Scientist: The target is a haloacid dehalogenase from Treponema, possibly just one domain of it: MTIYRIPPEVTAIIFDIDSTLYTNKDYAFEQNDVQIRRFAKQNNMSDDKARNLINSYRKEWSSLHNNATISLANTLVDLGIPIEESIKWRKELLQPEKYLQEDLQLQETLKALSNKYQLYCLTNNPVSIGRRTLVTLGIDGFISEIVGLDTTHLSKPALKPFETILQRAKCPVENCLAVGDRYSIDIEIPLEMGMGGILVDSVKDVYTLPQFTIFLNNRES

The starting binder is an 89-residue minibinder: MKKLERQEELYKRFKEFKDNPETVNTPEFRELLEELKEVFPKKAEQIEMLGKMAMQGDLEALEALFDLVSRQVLVQKVKEEIEREEEEQ

The two are predicted to dock like this:
């Protein structure tokens, strides 16, 4: 866990969902691979040929762009799958209930946090997939709102998703805390906007958040 | 002419227009747009839209169209490399 900044007065926490509020490597792999298999079916090729095509394109693209990364969604666009179809695929194909289960420790964590802070989610998945994930974990009741890929049709680290959740939170940006698992996607833009930021390595780091927020509030006297 | 070689030929012709944008409102550029739509049929509507905007002087549309063509040629290059590797196995 890396703490970039905790605001002296926190009123809202904005969570990433995937690989932040749960940790599951099989589900992380499957989220990408199920879409590749759908691409394979639509293009009458084997799954292995589709994986090779997509991985080879991403590698060649990266070598021509100073080792930058192209996303799966943008790769699929170049291969003829519009972004709206990729959103539809995620809604149809992703099954959080198959990989995830109730997390009682997370429920106790978010219950403690919700007594002091408003809790929000900002995800690069569709809202419906985010909500099914939260329900499966048993934490949906603590989350005030979800902003998803189909809310703005733009993904983090684009500015618009962050502006949208801040507008809905109706609190000063300097009183918001962003929590996520990827610096460049979840943390960098929030810090530049004047928010706080905590980078987590797994959901185990999320379990510790009440200790930090309670400790800071006691010191502000 | 092989599919990739045809696409690379069109890419080189397009680069001359991109480097000399004052030449975009010409019959030669219209002909290039039609050939691009033929070889990239899944992108034909985007090519037409961006091409029309470029002919009206929209330089951002010209750049976006060139980037689109560049990425589609890369797609074909990767596909042909994979097919060549499969034939060698």
């Amino acid at each position: 866990m890396t703490i970039y900044r905790i605001p002296p007065e926190v009123t809202a926490i904005i969570f990433d969902i995937d690989s932040t509020l749960y940790t599951n490597k099989d589900y992380a792999f499957e989220q990408n691979d199920v879409q590749i298999r759908r691409f394979a079916k639509q293009n009458n090729m084997s799954d292995d040929k589709a994986r090779n095509l997509i991985n080879s394109y991403r590698k060649e693209w990266s070598s021509l762009h100073n080792n930058a990364t192209i996303s799966l969604a943008n790769t699929l666009v170049d291969l003829g799958i519009p972004i709206e179809e990729s959103i539809k695929w995620r809604k149809e194909l992703l099954q959080p209930e198959k990989y995830l289960q109730e997390d009682l420790q997370l429920q106790e964590t978010l219950k403690a946090l919700s007594n002091k802070y408003q809790l929000y989610c900002l995800t690069n998945n569709p809202v419906s997939i985010g909500r099914r994930t939260l329900v499966t974990l048993g934490i949906d009741g603590f989350i005030s709102e979800i902003v998803g890929l189909d809310t703005t049709h733009l993904s983090k680290p684009a500015l618009k998703p962050f502006e949208t959740i801040l507008q809905r939170a109706k609190c000063p940006v300097e009183n918001c805390l962003a929590v996520g698992d990827r610096y460049s996607i979840d943390i960098e833009i929030p810090l530049e906007m004047g928010m706080g930021g905590i980078l987590v390595d797994s959901v185990k780091d999320v379990y510790t958040l009440p200790q930090f927020t309670i400790f800071l509030n006691n010191r502000e006297s | 002419m092989k599919k990739l070689e045809r696409q690379e030929e069109l890419y080189k012709r397009f680069k001359e227009f991109k480097d000399n944008p004052e030449t975009v409102n010409t019959p030669e550029f219209r002909e290039l747009l039609e050939e691009l739509k033929e070889v990239f049929p899944k992108k034909a509507e985007q090519i037409e839209m961006l091409g029309k905007m470029a002919m009206q002087g929209d330089l951002e549309a010209l750049e976006a169209l060139f980037d689109l063509v560049s990425r589609q040629v890369l797609v074909q290059k990767v596909k042909e490399e994979i097919e060549r590797e499969e034939e060698e196995q």

Where does it sit?

Colleague: Its fourth helix lies across a mostly helical patch of the target, running from Lys49 to Leu64 and taking in Val77 to Gly80. The target offers hydrophobic side chains there, such as Leu53, Tyr57 and Trp61, alongside acidic Glu60 and Asp78. All structures and outcomes here are model predictions, so experiments could show something different.

Scientist: What does changing the binder's glutamine 72 to methionine, in that helix, do?

Colleague: It ranks about the same. Gln72 hydrogen-bonds to the backbone of target Asp78, whereas methionine makes no steady contact, so that bond seems dispensable. The starting design stays.

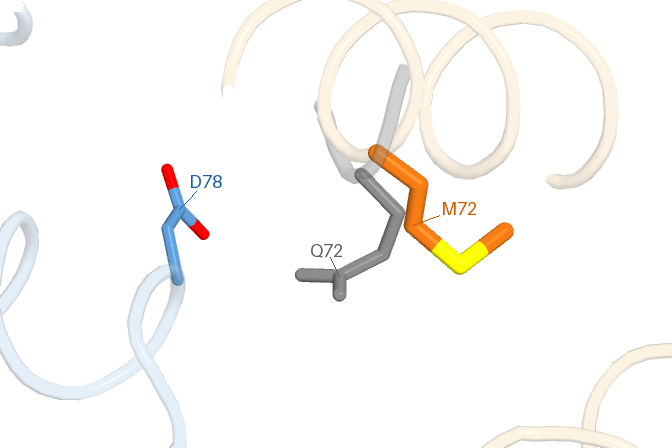
Glutamine 72 to methionine beside target Asp78, with the old side chain gray, the new one orange and target residues blue, as in all the close-ups. Dashes in these pictures mark polar contacts in a single prediction; the text goes by what most predictions agree on, which may be fewer bonds.

Scientist: And leucine 74 to phenylalanine, in the same helix?

Colleague: Predicted affinity is far lower. Leu74 nestles against target Tyr57, Glu60, Trp61 and Leu64, but with phenylalanine the binder has no reliable placement. The ring is hydrophobic too, so the likely problem is shape: this spot seems to suit leucine's smaller, branched side chain.

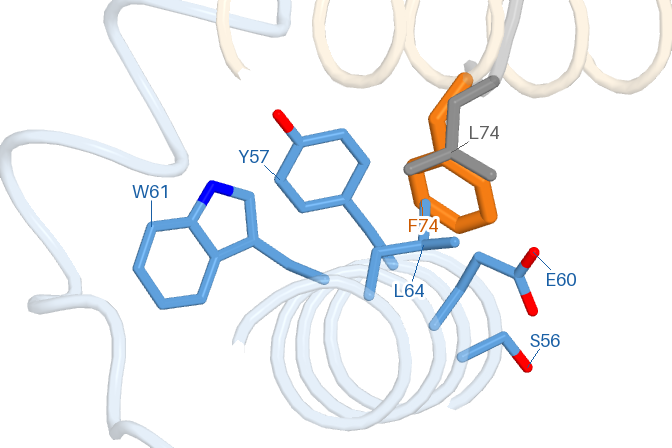
Leucine 74 to phenylalanine among target Tyr57, Glu60, Trp61 and Leu64.

Scientist: How about arginine 71 to tyrosine with isoleucine 82 to valine, both in the fourth helix?

Colleague: The pair ranks far worse. Arg71 rests against target Asp78 and forms a salt bridge with it, while Ile82 touches target Asn52 and Leu53. The variant can't be positioned with confidence. Tyrosine has no positive charge to offer the aspartate, which is a plausible cause, but this round can't separate the replacements.

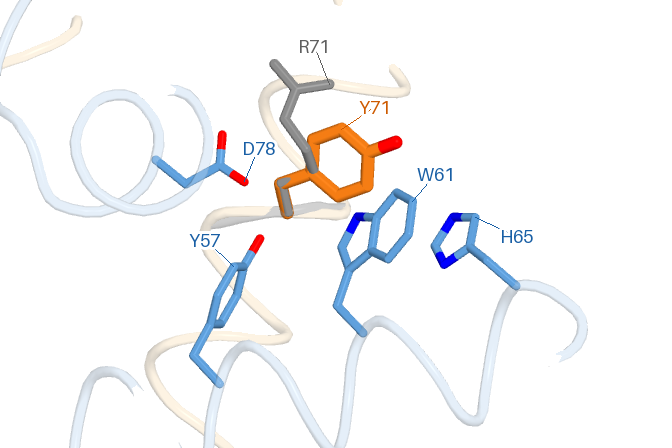
Arginine 71 to tyrosine, overlaid on the earlier design's pose, near target Tyr57, Trp61 and Asp78.

Scientist: What happens with valine 75 to arginine?

Colleague: That is predicted to be very harmful. Val75, on the fourth helix, fits against target Tyr57, Asp78 and Leu79, and arginine leaves the binding arrangement uncertain. Despite the nearby acid, I infer that a long, charged side chain is a poor match for the space a compact, nonpolar one fills.

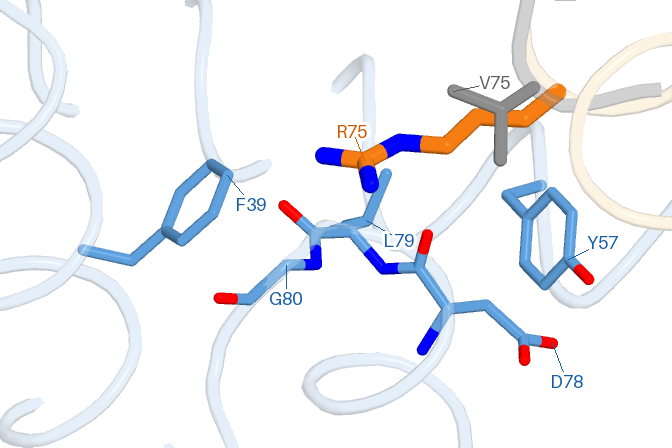
Valine 75 to arginine, overlaid on the earlier pose, near target Tyr57, Asp78 and Leu79.

Scientist: And valine 75 to lysine, together with isoleucine 82 to arginine?

Colleague: This ranks far worse too. Both replacements put long, charged side chains where hydrophobic ones meet the target, around its Leu79 and Leu53 respectively, and no dependable complex emerges. That agrees with the previous round, though either replacement could be responsible.

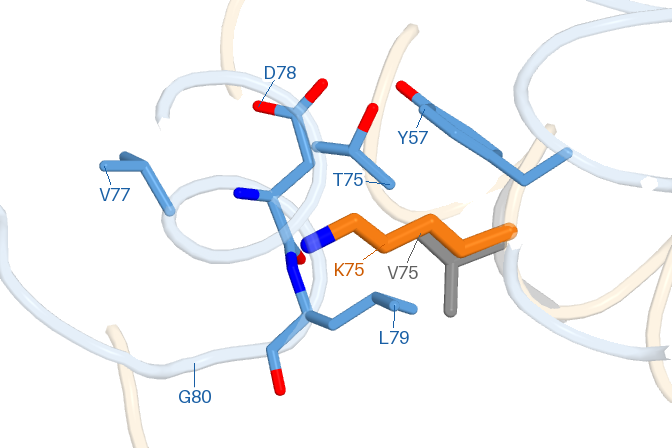
Valine 75 to lysine, overlaid on the earlier pose, near target Tyr57, Asp78 and Leu79.

Scientist: What about lysine 43 to glutamate, in a loop, plus lysine 79 to glutamine, in the fourth helix?

Colleague: Predicted affinity is much lower. Lys43 donates a hydrogen bond to the backbone of target Val77, and Lys79 leans on target Leu53; the variant has no trustworthy pose. Glutamate can't donate that bond and would bring negative charge near target Asp78, although the glutamine may contribute as well.

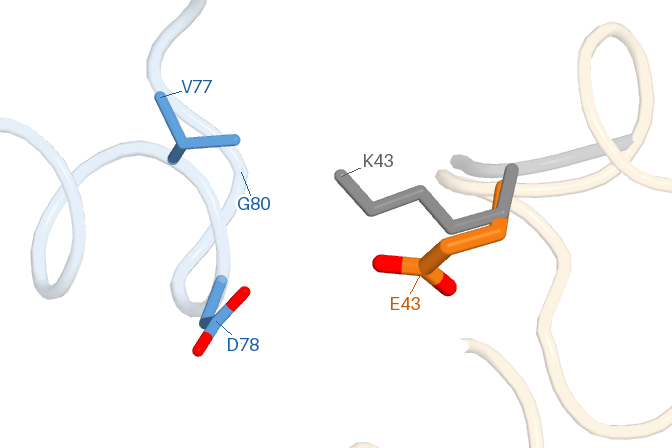
Lysine 43 to glutamate, overlaid on the earlier pose, beside target Val77, Asp78 and Gly80.

Scientist: And phenylalanine 40 to tyrosine with leucine 74 to arginine?

Colleague: Together they are predicted to be very harmful. Phe40 sits in a loop without steady target contact, while Leu74 occupies the patch by target Tyr57 and Trp61. Again the variant's placement is unresolved. I suspect the bulky, charged arginine, since this position also rejects phenylalanine, but the tyrosine isn't tested alone. The starting design remains the best design so far.

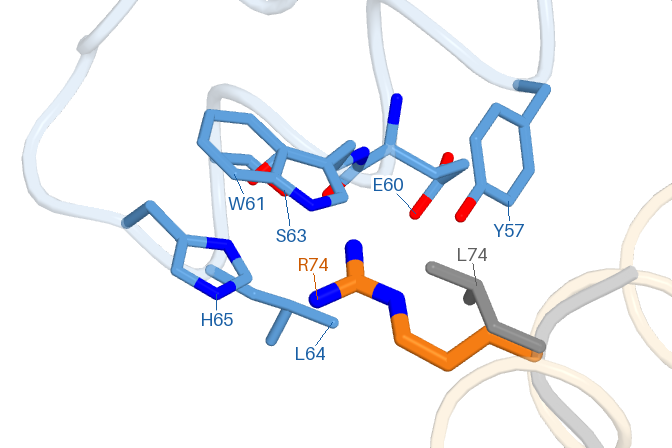
Leucine 74 to arginine, overlaid on the earlier pose, among target Tyr57, Glu60, Trp61 and Leu64.

Scientist: How does isoleucine 82 to leucine fare?

Colleague: It is predicted to be harmless, without a gain, so isoleucine stays. Leucine keeps the contact with target Leu53 and lets go of Asn52. The hydrophobic contact may be what matters, with some freedom in shape.

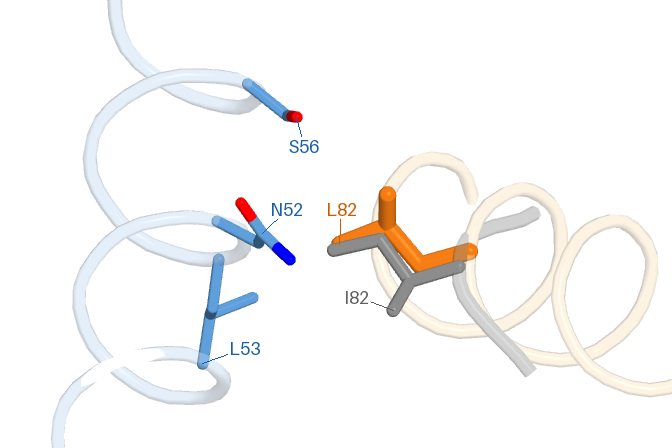
Isoleucine 82 to leucine beside target Asn52, Leu53 and Ser56.

Scientist: What does lysine 43 to arginine do?

Colleague: Predicted affinity is higher, and this becomes the best design so far. Where lysine hydrogen-bonds to the backbone of target Val77, arginine also reaches the backbone of Asp78. Its broad guanidinium group can donate to neighboring carbonyls while keeping the positive charge, which probably explains the gain.

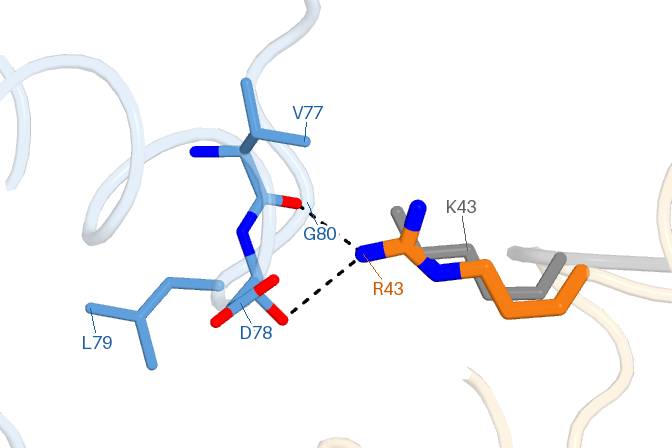
Lysine 43 to arginine beside target Val77, Asp78, Leu79 and Gly80.

Scientist: With Arg43 in place, what about arginine 71 to lysine?

Colleague: It ranks worse, so Arg71 stays. Lysine keeps both the salt bridge and the packing with target Asp78, but binder Val75 loses touch with that residue. Charge alone seems insufficient; arginine's reach and shape may help seat the helix.

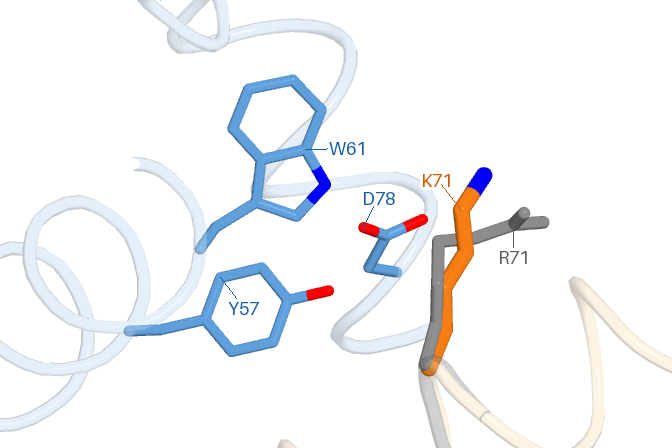
Arginine 71 to lysine near target Tyr57, Trp61 and Asp78.

Scientist: And valine 78 to leucine, in the binder's fourth helix?

Colleague: Predicted affinity is lower, and valine is kept. Val78 lies against target Ser56, Tyr57 and Glu60, and leucine loses Glu60. Binder Leu74 also parts from target Trp61 and Leu64, and Val75 from Asp78. New contacts, including binder Asp67 with target His65 and Arg71 with Trp61, apparently don't compensate. The larger side chain may nudge the helix out of its seat.

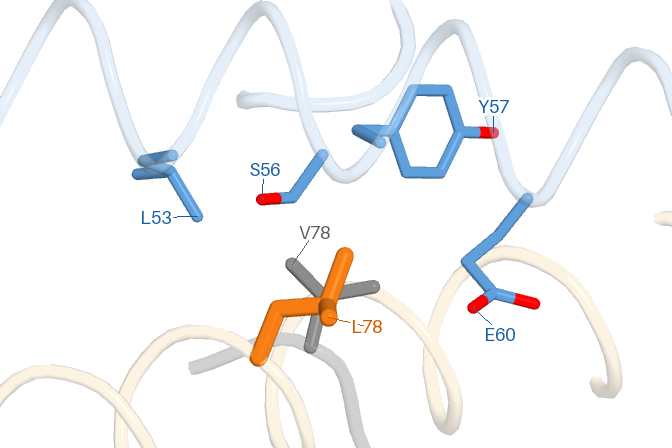
Valine 78 to leucine near target Leu53, Ser56, Tyr57 and Glu60.

Scientist: What comes of tyrosine 11 to arginine, in the first helix, with isoleucine 82 to valine?

Colleague: The pair ranks better, and both carry forward in the best design so far. Position 11 has no steady target contact before or after, and Val82 touches target Asn52 and Leu53 just as isoleucine does. Nearby, binder Glu83 gains a salt bridge to target Lys49, and Glu85 a hydrogen bond to Asn52. A smaller residue might let this end settle closer, but neither replacement can take the credit alone. Valine's acceptability here does point to Tyr71 as the problem in their earlier pairing.

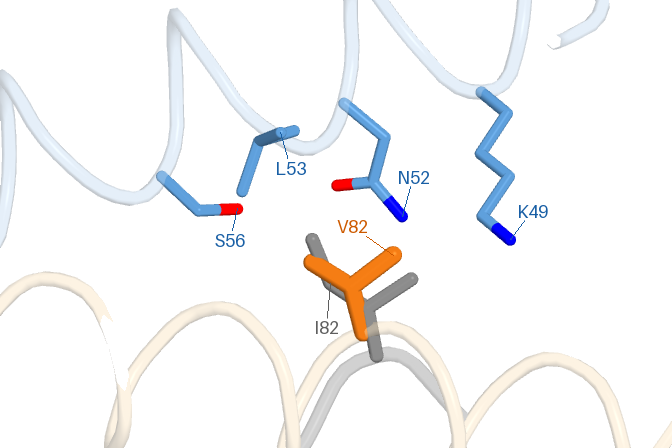
Isoleucine 82 to valine near target Lys49, Asn52, Leu53 and Ser56.

Scientist: How about glutamate 85 to lysine with glutamate 86 to alanine, near the end of the fourth helix?

Colleague: Predicted affinity is essentially unchanged, so neither is adopted. Glu85's hydrogen bond to target Asn52 disappears, as does Glu86's contact with target Lys49, and neither new residue engages steadily. These peripheral contacts seem to add little.

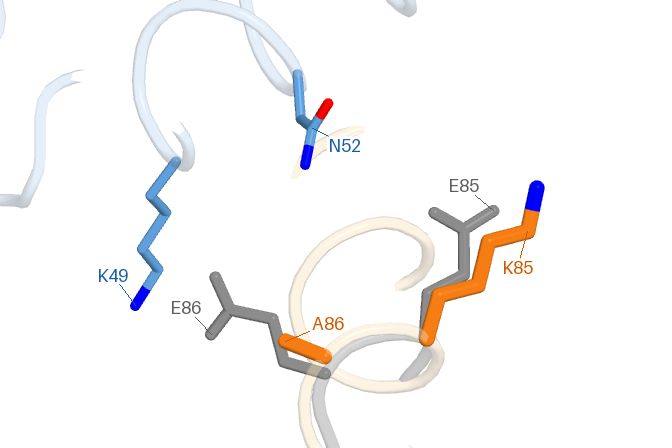
Glutamate 85 to lysine and glutamate 86 to alanine beside target Lys49 and Asn52.

Scientist: And leucine 50 to methionine, in the third helix, with glutamate 85 to glutamine?

Colleague: They rank about level with the best design so far, which stands. Neither residue at 50 has steady target contact, and glutamine's amide preserves the hydrogen bond to target Asn52. A close approach between like charges, binder Glu81 and target Glu60, goes away without evident benefit.

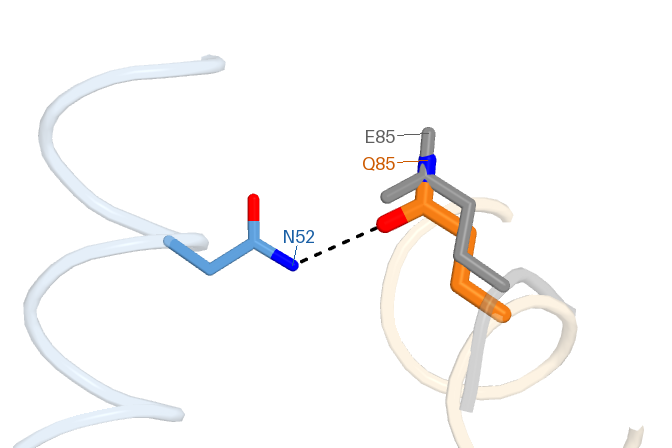
Glutamate 85 to glutamine beside target Asn52.

Scientist: What about glutamate 85 to glutamine by itself?

Colleague: It is predicted to be harmless but no improvement, and isn't kept. The bond to target Asn52 persists, binder Val82 additionally touches target Lys49, and Glu81 again sits clear of Glu60. Position 85 apparently doesn't need a negative charge.

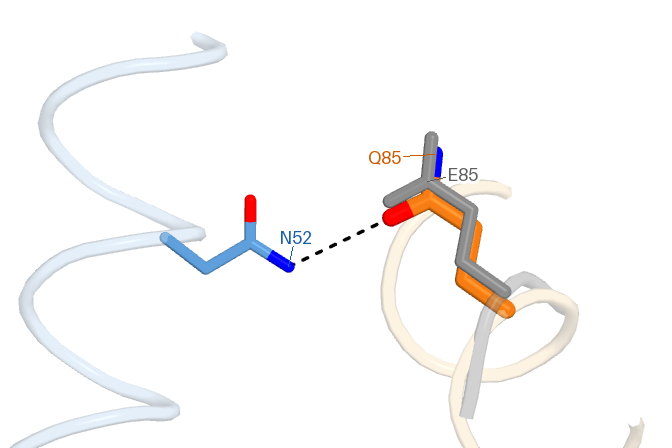
Glutamate 85 to glutamine, as a single replacement, beside target Asn52.

Scientist: And valine 82 to isoleucine with glutamate 85 to lysine?

Colleague: The ranking barely moves, so the best design so far holds. Isoleucine keeps target Asn52 and Leu53, while lysine drops the hydrogen bond to Asn52. Binder Glu83 and Glu86 lose target Lys49, Lys79 picks up Leu53, and Glu81 is no longer close to Glu60. These shifts may offset each other, but they caution against crediting Val82 or the new salt bridge for the earlier gain, which the contacts don't fully explain.

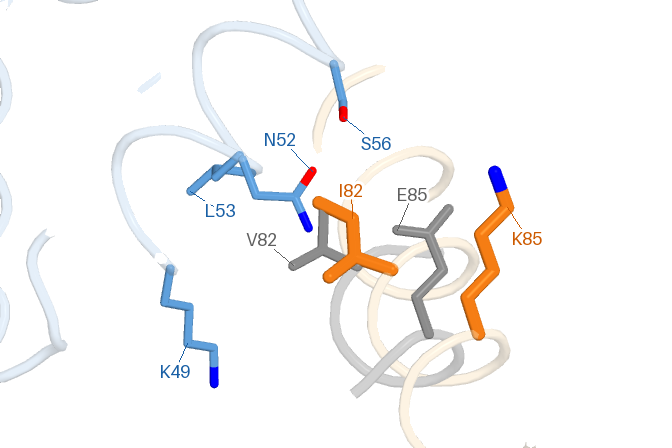
Valine 82 to isoleucine and glutamate 85 to lysine near target Lys49, Asn52 and Leu53.

Scientist: What does glutamate 81 to glutamine, in the same helix, do?

Colleague: Predicted affinity stays about the same, and it isn't adopted. Glu81 lies near the like charge of target Glu60, whereas neutral glutamine only grazes it. Any repulsion seems mild, perhaps because water screens it.

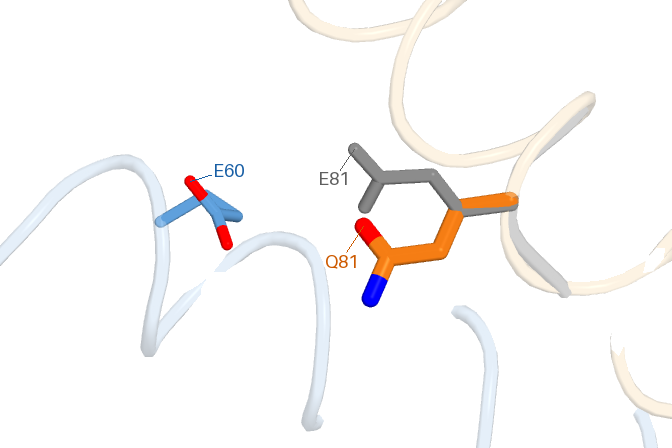
Glutamate 81 to glutamine beside target Glu60.

Scientist: Which design comes out best overall?

Colleague: The one combining lysine 43 to arginine, tyrosine 11 to arginine and isoleucine 82 to valine. It ranks far better than the start, with a confidently predicted interface: MKKLERQEELRKRFKEFKDNPETVNTPEFRELLEELKEVFPKRAEQIEMLGKMAMQGDLEALEALFDLVSRQVLVQKVKEEVEREEEEQ

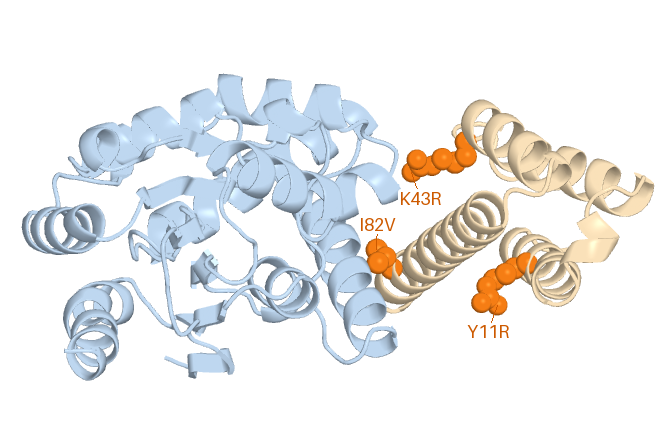
The final complex, with the target pale blue, the binder pale orange and side chains that differ from the start as orange spheres.

Scientist: So what does this target want from a binder?

Colleague: The predictions favor a helix with modestly sized hydrophobic side chains around target Tyr57: leucine at binder position 74 and valines at 75 and 78. They also favor arginine at 71, pairing with target Asp78, and at 43, donating to the backbone of Val77 and Asp78. Position 82, over target Leu53, accepts valine, isoleucine or leucine, and positions 72, 81, 85 and 86 tolerate the replacements tried. The predictions argue against extra bulk at 74 or 78, long charged residues at 74 or 75, and, less conclusively because those replacements come in pairs, giving up the positive charge at 43 or 71.